Binder substitutions against the nucleoid-associated protein DRP44_00680

The surface covered by the starting binder was mostly helical, a hydrophobic patch bordered by charged and polar side chains. It belonged to the nucleoid-associated protein DRP44_00680 from a candidate division TA06 bacterium.

Target sequence, possibly one domain of the protein: MFDDIFKKAKEFKEKLDKMQQELENETFETIVGGGLIKIISNGKGDILSIDIDESLLSPDKKELLSGLIISGLQSSQEKVKHITEEKMKDLQINLPGFPFGYEHN

Starting minibinder, 91 residues: SEKKEELLELAEIYENIAKDAAERYLNPIIRKALIEFVEKFFKELKEKIKEGKSLDSLEDKLKPDNYPPQFHFIIEILEVALNFIIEEVAN

Structure prediction before any mutation:
Amino acid sequence: MFDDIFKKAKEFKEKLDKMQQELENETFETIVGGGLIKIISNGKGDILSIDIDESLLSPDKKELLSGLIISGLQSSQEKVKHITEEKMKDLQINLPGFPFGYEHN
Amino acid sequence: SEKKEELLELAEIYENIAKDAAERYLNPIIRKALIEFVEKFFKELKEKIKEGKSLDSLEDKLKPDNYPPQFHFIIEILEVALNFIIEEVAN
């Protein structure tokens, strides 16, 4: 037999599992270098793939390649930050007994 | 006491929830770092509960700006867990 406080933890776990699955399935593309680098990421910040145009695969392009990858990863991380912030707001709003006071004043 | 034991059990439940979430990260370096972060946080939380100390200082360990974005989802989980436990201590 569980207390109300342990019931809250189980409800949080259930909502968290659903939200985490949504973040994992929320894939997006980041394109830099006019299409020469394409990065696929998900809402949790996993890097799923990096597509590098063959024109960047020569020794004289080493610094350009590295710079474009860095730029793409930075842009991808900013998108992850935004996605995560929006999803966690939804979790907090729907958690029983936890931010309802602000929304039901 | 019974309250302390309930708080420790609740902390254990939230620790497992956070570790389960961290286990689903695909990058093994990030996954290991997140699991270690969660374990360290809950070790300190449980020690403070056992000693009857204030939990307020733990909030400073969860400032998102001190961590890369890959940590932010787990940090939000820890913030929710900490807030629930602080409320139960106050009652």
């Amino acid at each position: 037999m569980f207390d109300d406080i342990f019931k809250k933890a189980k409800e949080f776990k259930e909502k968290l599992d659903k939200m985490q699955q949504e973040l994992e399935n929320e894939t997006f593309e980041t394109i830099v270098g006019g299409g020469l680098i394409k990065i696929i990421s998900n809402g949790k910040g996993d890097i799923l793939s990096i597509d590098i145009d063959e024109s960047l695969l020569s020794p004289d392009k080493k610094e350009l390649l590295s710079g474009l990858i860095i730029s793409g990863l930075q842009s991808s991380q900013e998108k992850v930050k935004h996605i995560t912030e929006e999803k966690m707001k939804d979790l907090q709003i729907n958690l029983p007994g936890f931010p309802f006071g602000y929304e039901h004043n | 006491s019974e309250k302390k034991e309930e708080l420790l059990e609740l902390a254990e439940i939230y620790e497992n929830i956070a570790k389960d979430a961290a286990e689903r990260y695909l990058n093994p370096i990030i996954r290991k770092a997140l699991i270690e972060f969660v374990e360290k946080f809950f070790k300190e939380l449980k020690e403070k509960i056992k000693e009857g100390k204030s939990l307020d200082s733990l909030e400073d360990k969860l400032k998102p700006d001190n961590y890369p974005p890959q940590f932010h989802f787990i940090i939000e989980i820890l913030e929710v867990a900490l807030n629930f436990i602080i409320e139960e201590v106050a009652n």

Every structure and binding verdict here came from computation, with no experiment behind it. The binder met the target through helix 1, the following loop and helix 4. In each round, a script made substitutions in the best binder so far, the template.

Round 1 tried A21L+F84I. A21 had a backbone hydrogen bond to target Q20, and F84 rested on target K8. The variant was predicted to bind far worse, with no reliable pose to inspect. Leucine may have crowded a close approach, although either substitution could have been responsible.

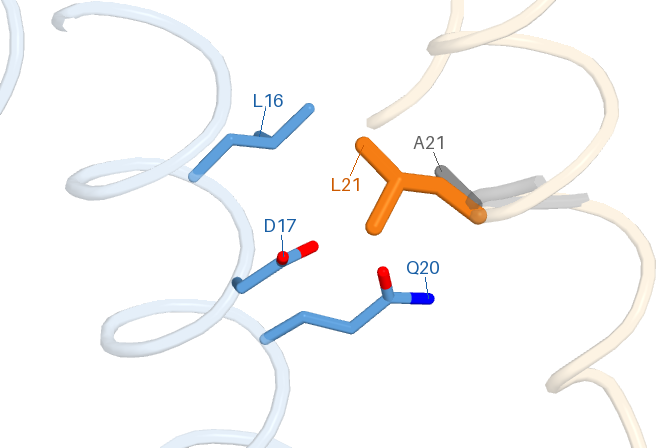
A21L overlaid on the earlier pose, with the old side chain gray, the new one orange and target L16, D17 and Q20 blue. Only one of the repeated predictions is pictured each time, with dashes for its possible hydrogen bonds; only those that persist from model to model count as bonds in the text.

Round 2 brought E6V+L26R. E6 grazed target I5, while L26 lay against target D46 and made a backbone hydrogen bond to it. This pair was predicted to bind better and entered the template. V6 contacted target F6 and R26 formed a salt bridge with target D46, so each plausibly matched its neighbour's chemistry.

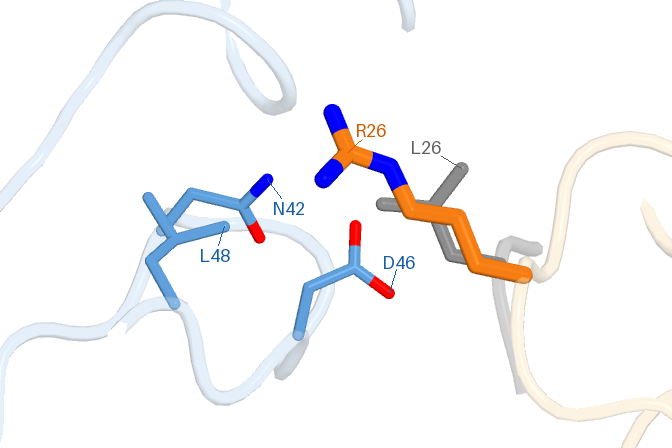
L26R beside target N42, D46 and L48.

In round 3, P69K+I77V replaced a proline touching target Q77 and an isoleucine touching target F12 and L16. Predicted binding was far worse, and no dependable complex emerged. Shortening a central hydrophobic side chain or losing proline's rigidity might explain it.

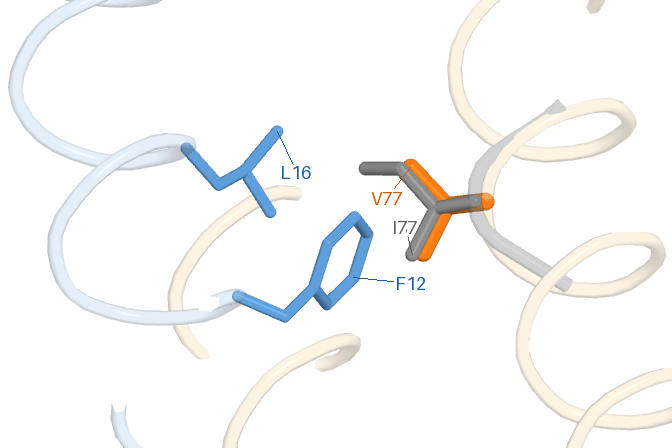
I77V overlaid on the earlier pose, near target F12 and L16.

Round 4 tested E76L+N83G. E76 lay on target M88, near the like charge of target E85; N83 had no regular partner. Predicted to bind better, the variant became the template. L76 touched target M88 and F100, and G83 brushed target P99. Relief of repulsion and added hydrophobic contact may have outweighed the loss of R26's salt bridge.

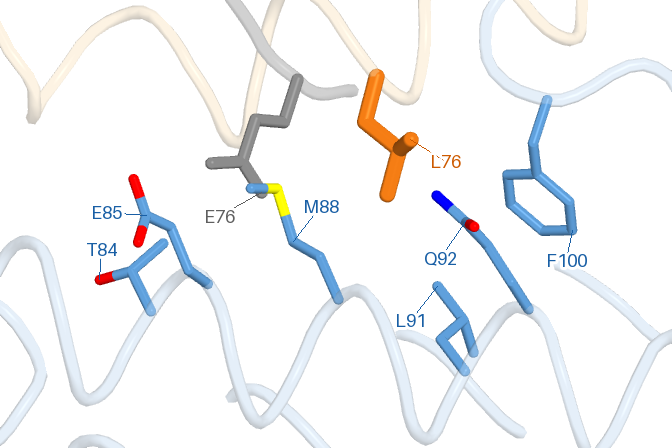
E76L among target E85, M88 and F100.

Round 5 combined Y25E+E59Y+L76M. Y25 had touched target K44, E59 target Y102, and L76 target M88 and F100. The combination was predicted to bind worse. M76 reached target M88, L91 and Q92, but positions 25 and 59 lost their partners, which possibly accounted for the decline.

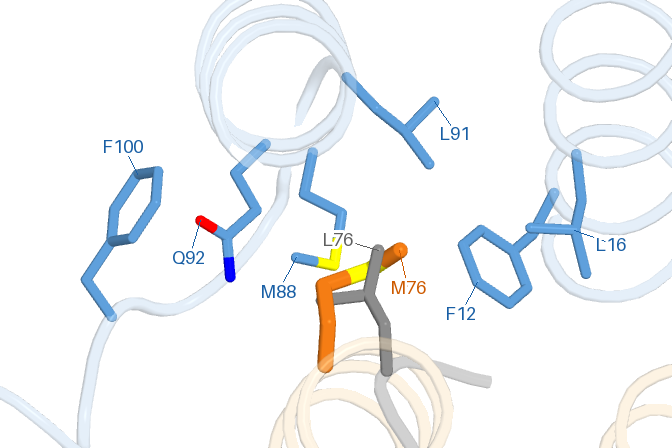
L76M near target M88, L91, Q92 and F100.

Round 6, E9K+D60E, changed a glutamate against target F6 and an aspartate with no lasting contact. Predicted binding held about level. K9 still touched that ring and E60 stayed free, suggesting that charge mattered little at position 9.

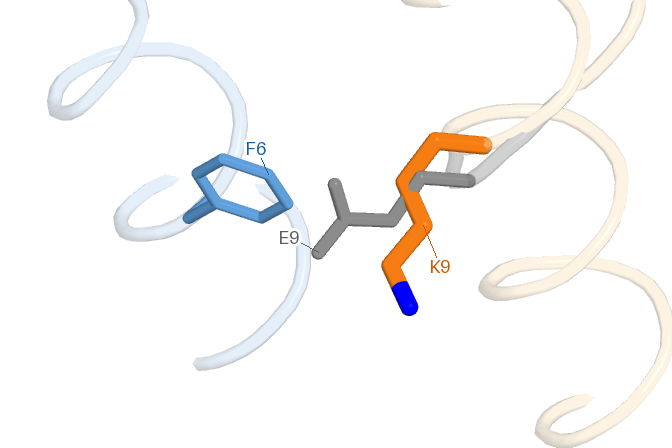
E9K beside target F6.

Round 7 replaced three aromatics through Y14I+F73K+F84V. Y14 had contacted target A9 and F12; F73, target L16, M19 and Q20; and F84, target K8, F98 and P99. The result was predicted to bind far worse and could not be placed confidently. Burying lysine among hydrophobic residues was one plausible cost.

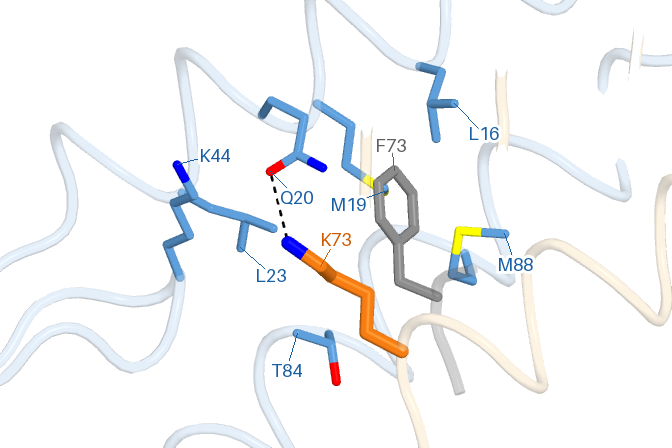
F73K with target L16, M19, Q20 and M88.

Round 8 revisited two of those rings with F73Y+E79A+F84Y, also removing E79's charge from beside target E103. This design was predicted to bind worse. Y73 hydrogen-bonded to the backbone of target L16 and A79 touched target F100, but Y84 lost target F98 and I77 lost target F12. Accommodating the hydroxyls may have disturbed the packing.

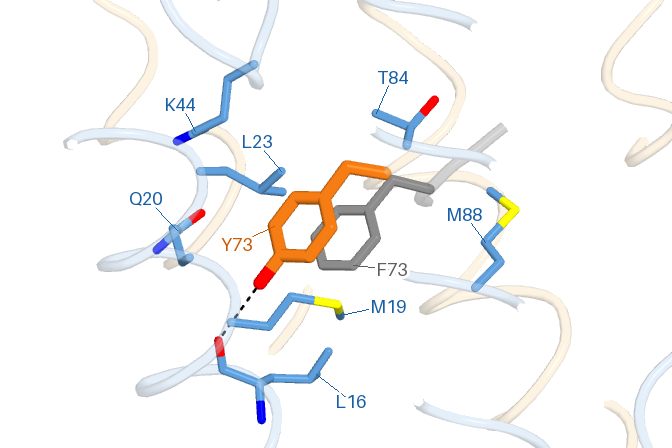
F73Y near target L16, M19, Q20 and L23.

In round 9, D60E+E79D altered the unengaged D60 and, again, the acid near target E103. The prediction was essentially unchanged. E60 remained free and D79 only skimmed target P99 and H104, as seemed reasonable for conservative changes away from the centre.

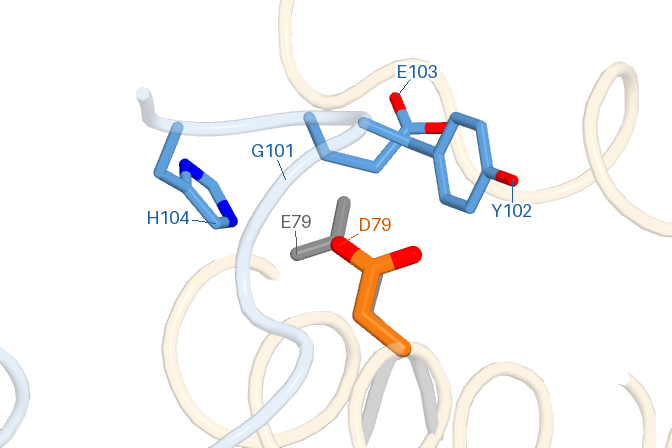
E79D beside target G101, Y102, E103 and H104.

Round 10 tried I17V+R24K+E88Q. I17 lay on target F12 and K13, R24 touched target Q20 and paired with target E24, and E88 met target F2 and I5. The variant was predicted to bind worse. K24 paired with target D17 instead, while V17 lost target F12 and Q88 lost target F2. Reduced coverage of those rings was a likely cause.

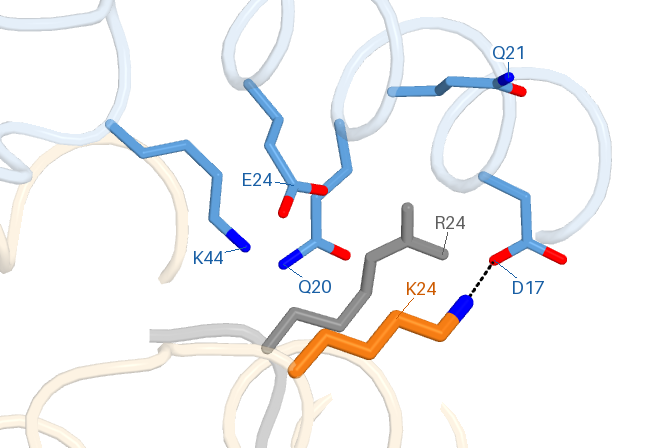
R24K near target D17, Q20, E24 and K44.

Round 11 introduced Y14F+F73L+F84L, at the rings facing target F12, L16 and P99, respectively, among other neighbours. It was predicted to bind better, and all three substitutions joined the template. F14 kept its partners, L73 added target M88, and L84 settled against target I5 and P99. The leucines perhaps fitted more easily while remaining hydrophobic, though no substitution was tested alone.

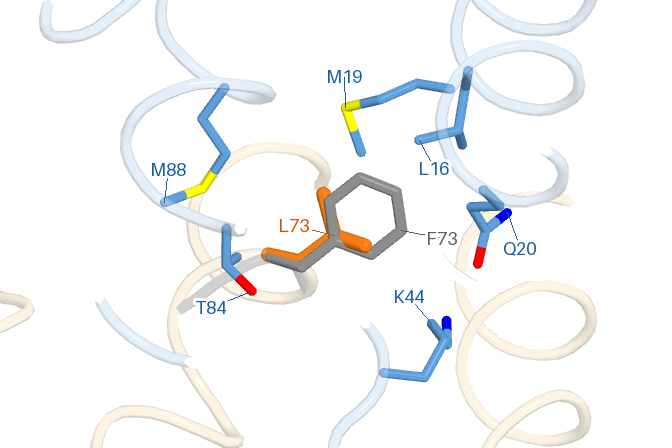
F73L among target L16, M19, Q20 and M88.

Round 12 made I17V+L84K, where I17 touched target F12 and K13, and L84 target I5 and P99. The pair was predicted to bind worse. V17 kept both partners this time, whereas K84 exchanged target P99 for target F98. A charge in those nonpolar surroundings may have been costly.

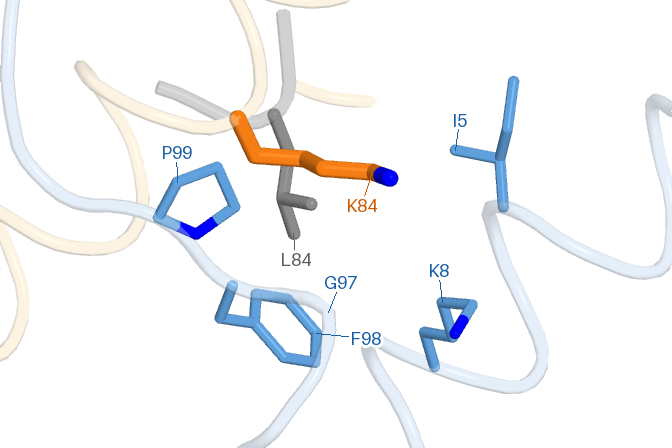
L84K near target I5, F98 and P99.

Next, round 13 applied Y25G+L73E to the tyrosine on target K44 and the leucine among target L16, M19, Q20 and M88. Binding was predicted to be worse. G25 had no stable contact, and E73 made only a hydrogen bond to target Q20, probably a poor return for the lost packing.

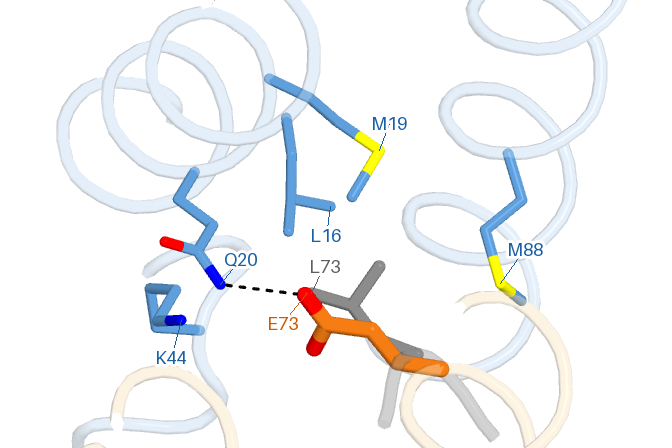
L73E with target L16, M19, Q20 and M88.

Round 14 tested E2Q+V80D. E2 brushed target F2, and V80 sat against target F12 and F100. This variant was predicted to bind worse. Q2 lost contact, while D80 lay against target F12 and I93, where stripping water from a carboxylate was probably expensive.

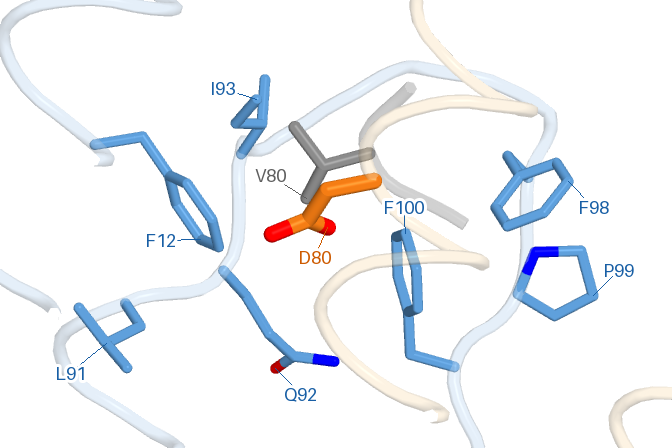
V80D among target F12, I93 and F100.

In round 15, E79H+E87D changed two acids that grazed target P99, with E79 also grazing target G101. The design was predicted to bind about as well as the template. D87 disengaged and H79 leaned on target F100, G101 and Y102; the contacts did not explain why this brought no gain.

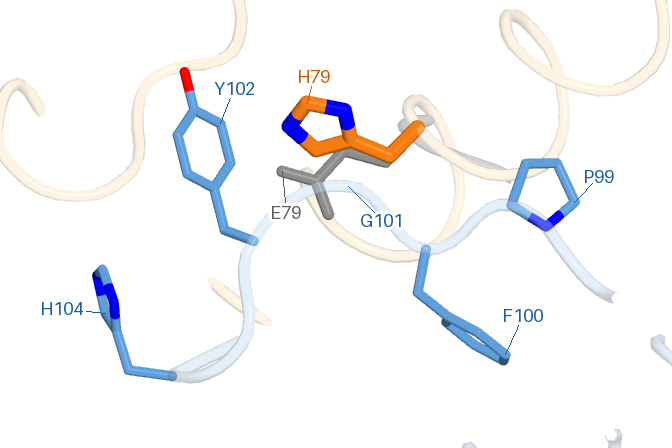
E79H beside target F100, G101 and Y102.

Round 16 brought F14M+R24K. F14 covered target A9 and F12, and R24 engaged target Q20 and E24. Predicted binding hardly moved, so the template stayed. M14 kept both contacts, and K24 paired with target D17, though close to target K13. Each apparently served as an adequate stand-in.

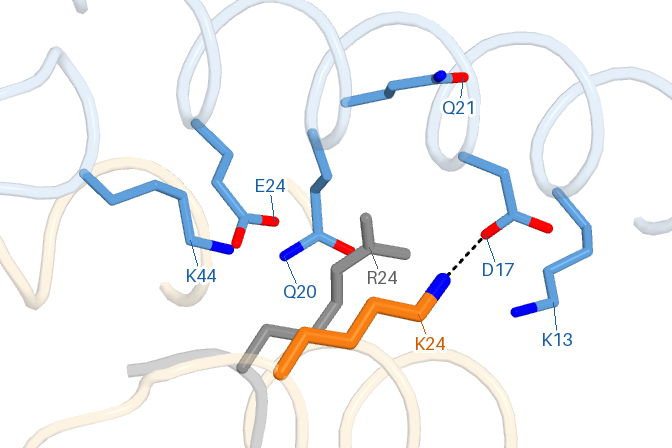
R24K near target K13, D17, Q20 and E24.

Round 17, R26F+L73N, replaced the arginine on target D46 and the leucine spanning target L16, M19, Q20 and M88. It was predicted to bind worse. F26 retained its partner, but N73 only hydrogen-bonded to target Q20. The resemblance to E73 suggested that even an uncharged polar group suited this site poorly.

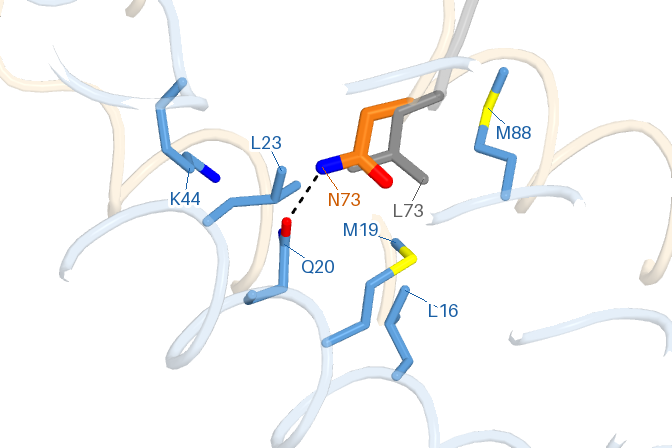
L73N with target L16, M19, Q20 and M88.

Round 18 combined E2R+L10F+L84H. E2 skimmed target F2, L10 touched target I5 and F6, and L84 touched target I5 and P99. The trio was predicted to bind worse. R2 made no lasting contact and F10 kept its partners, while H84 traded both of leucine's for target K8, perhaps loosening that end of helix 4.

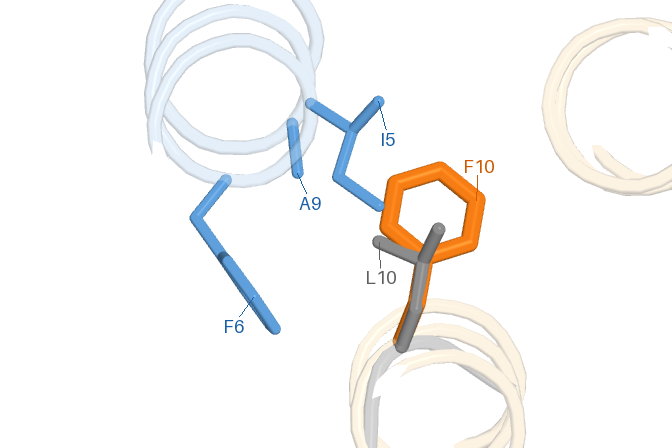
L10F beside target I5, F6 and A9.

Round 19 tried L76R+E87Y, where L76 lay on target M88 and F100, and E87 brushed target P99. Predicted binding was about the same, leaving the template in place. R76 lay along target M88, L91 and Y102 and hydrogen-bonded to the target backbone, while Y87 reached target L95 and F98. Packing lost at binder L10, I17 and V80 may have cancelled those gains.

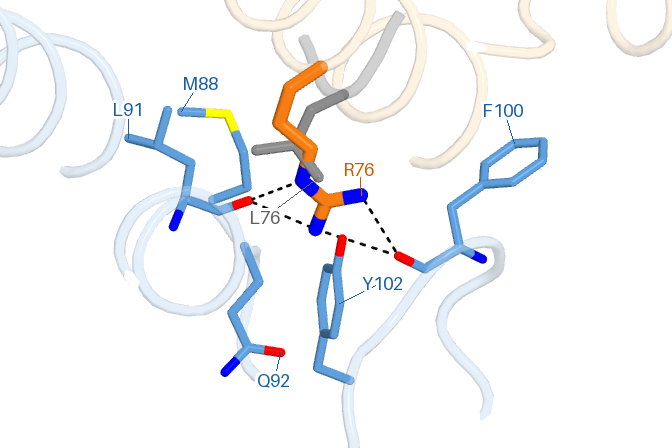
L76R among target M88, L91, F100 and Y102.

The best design overall was therefore the template from round 11, carrying E6V+Y14F+L26R+F73L+E76L+N83G+F84L. It was predicted to bind far better than the start, with a confidently modelled interface.

Final sequence: SEKKEVLLELAEIFENIAKDAAERYRNPIIRKALIEFVEKFFKELKEKIKEGKSLDSLEDKLKPDNYPPQFHLIILILEVALGLIIEEVAN

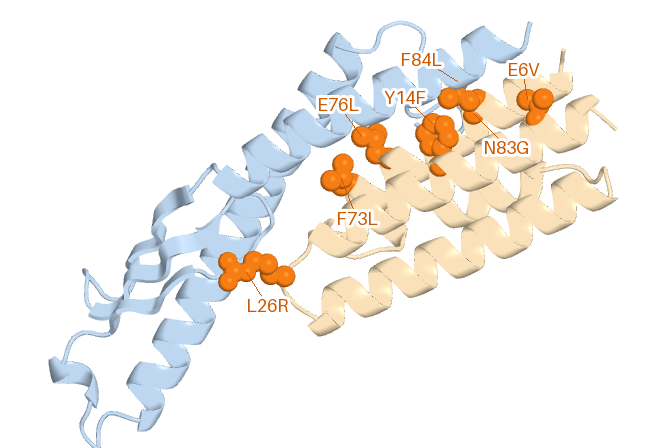
The final complex, with the target pale blue, the binder pale orange and side chains that differ from the start as orange spheres.

What did this target want from a binder? Substitutions always came in groups, so preferences at single positions remained inferences. The predictions favored a continuous hydrophobic face. On helix 1, V6, L10, I13, F14 and I17 covered the target from F2 to K13, with methionine tolerated at 14. On helix 4, L73, L76, I77, V80 and L84 covered target I5, F12, L16, M19, M88, P99 and F100. At the rim, binder D20 and R24 offered opposite charges to target K13 and E24, while Y25 and R26 lay against target K44 and D46.

The predictions favored leucine at binder positions 73 and 84 and a long, non-acidic side chain at 76, and they tolerated changes at 9, 60, 79 and 87. They went against designs with polar or charged groups at 73, 80 or 84, shorter side chains at 17 or 77, extra bulk at 21, or the loss of Y25. Near the centre of this surface, they favored keeping hydrophobic packing over trading it for a hydrogen bond.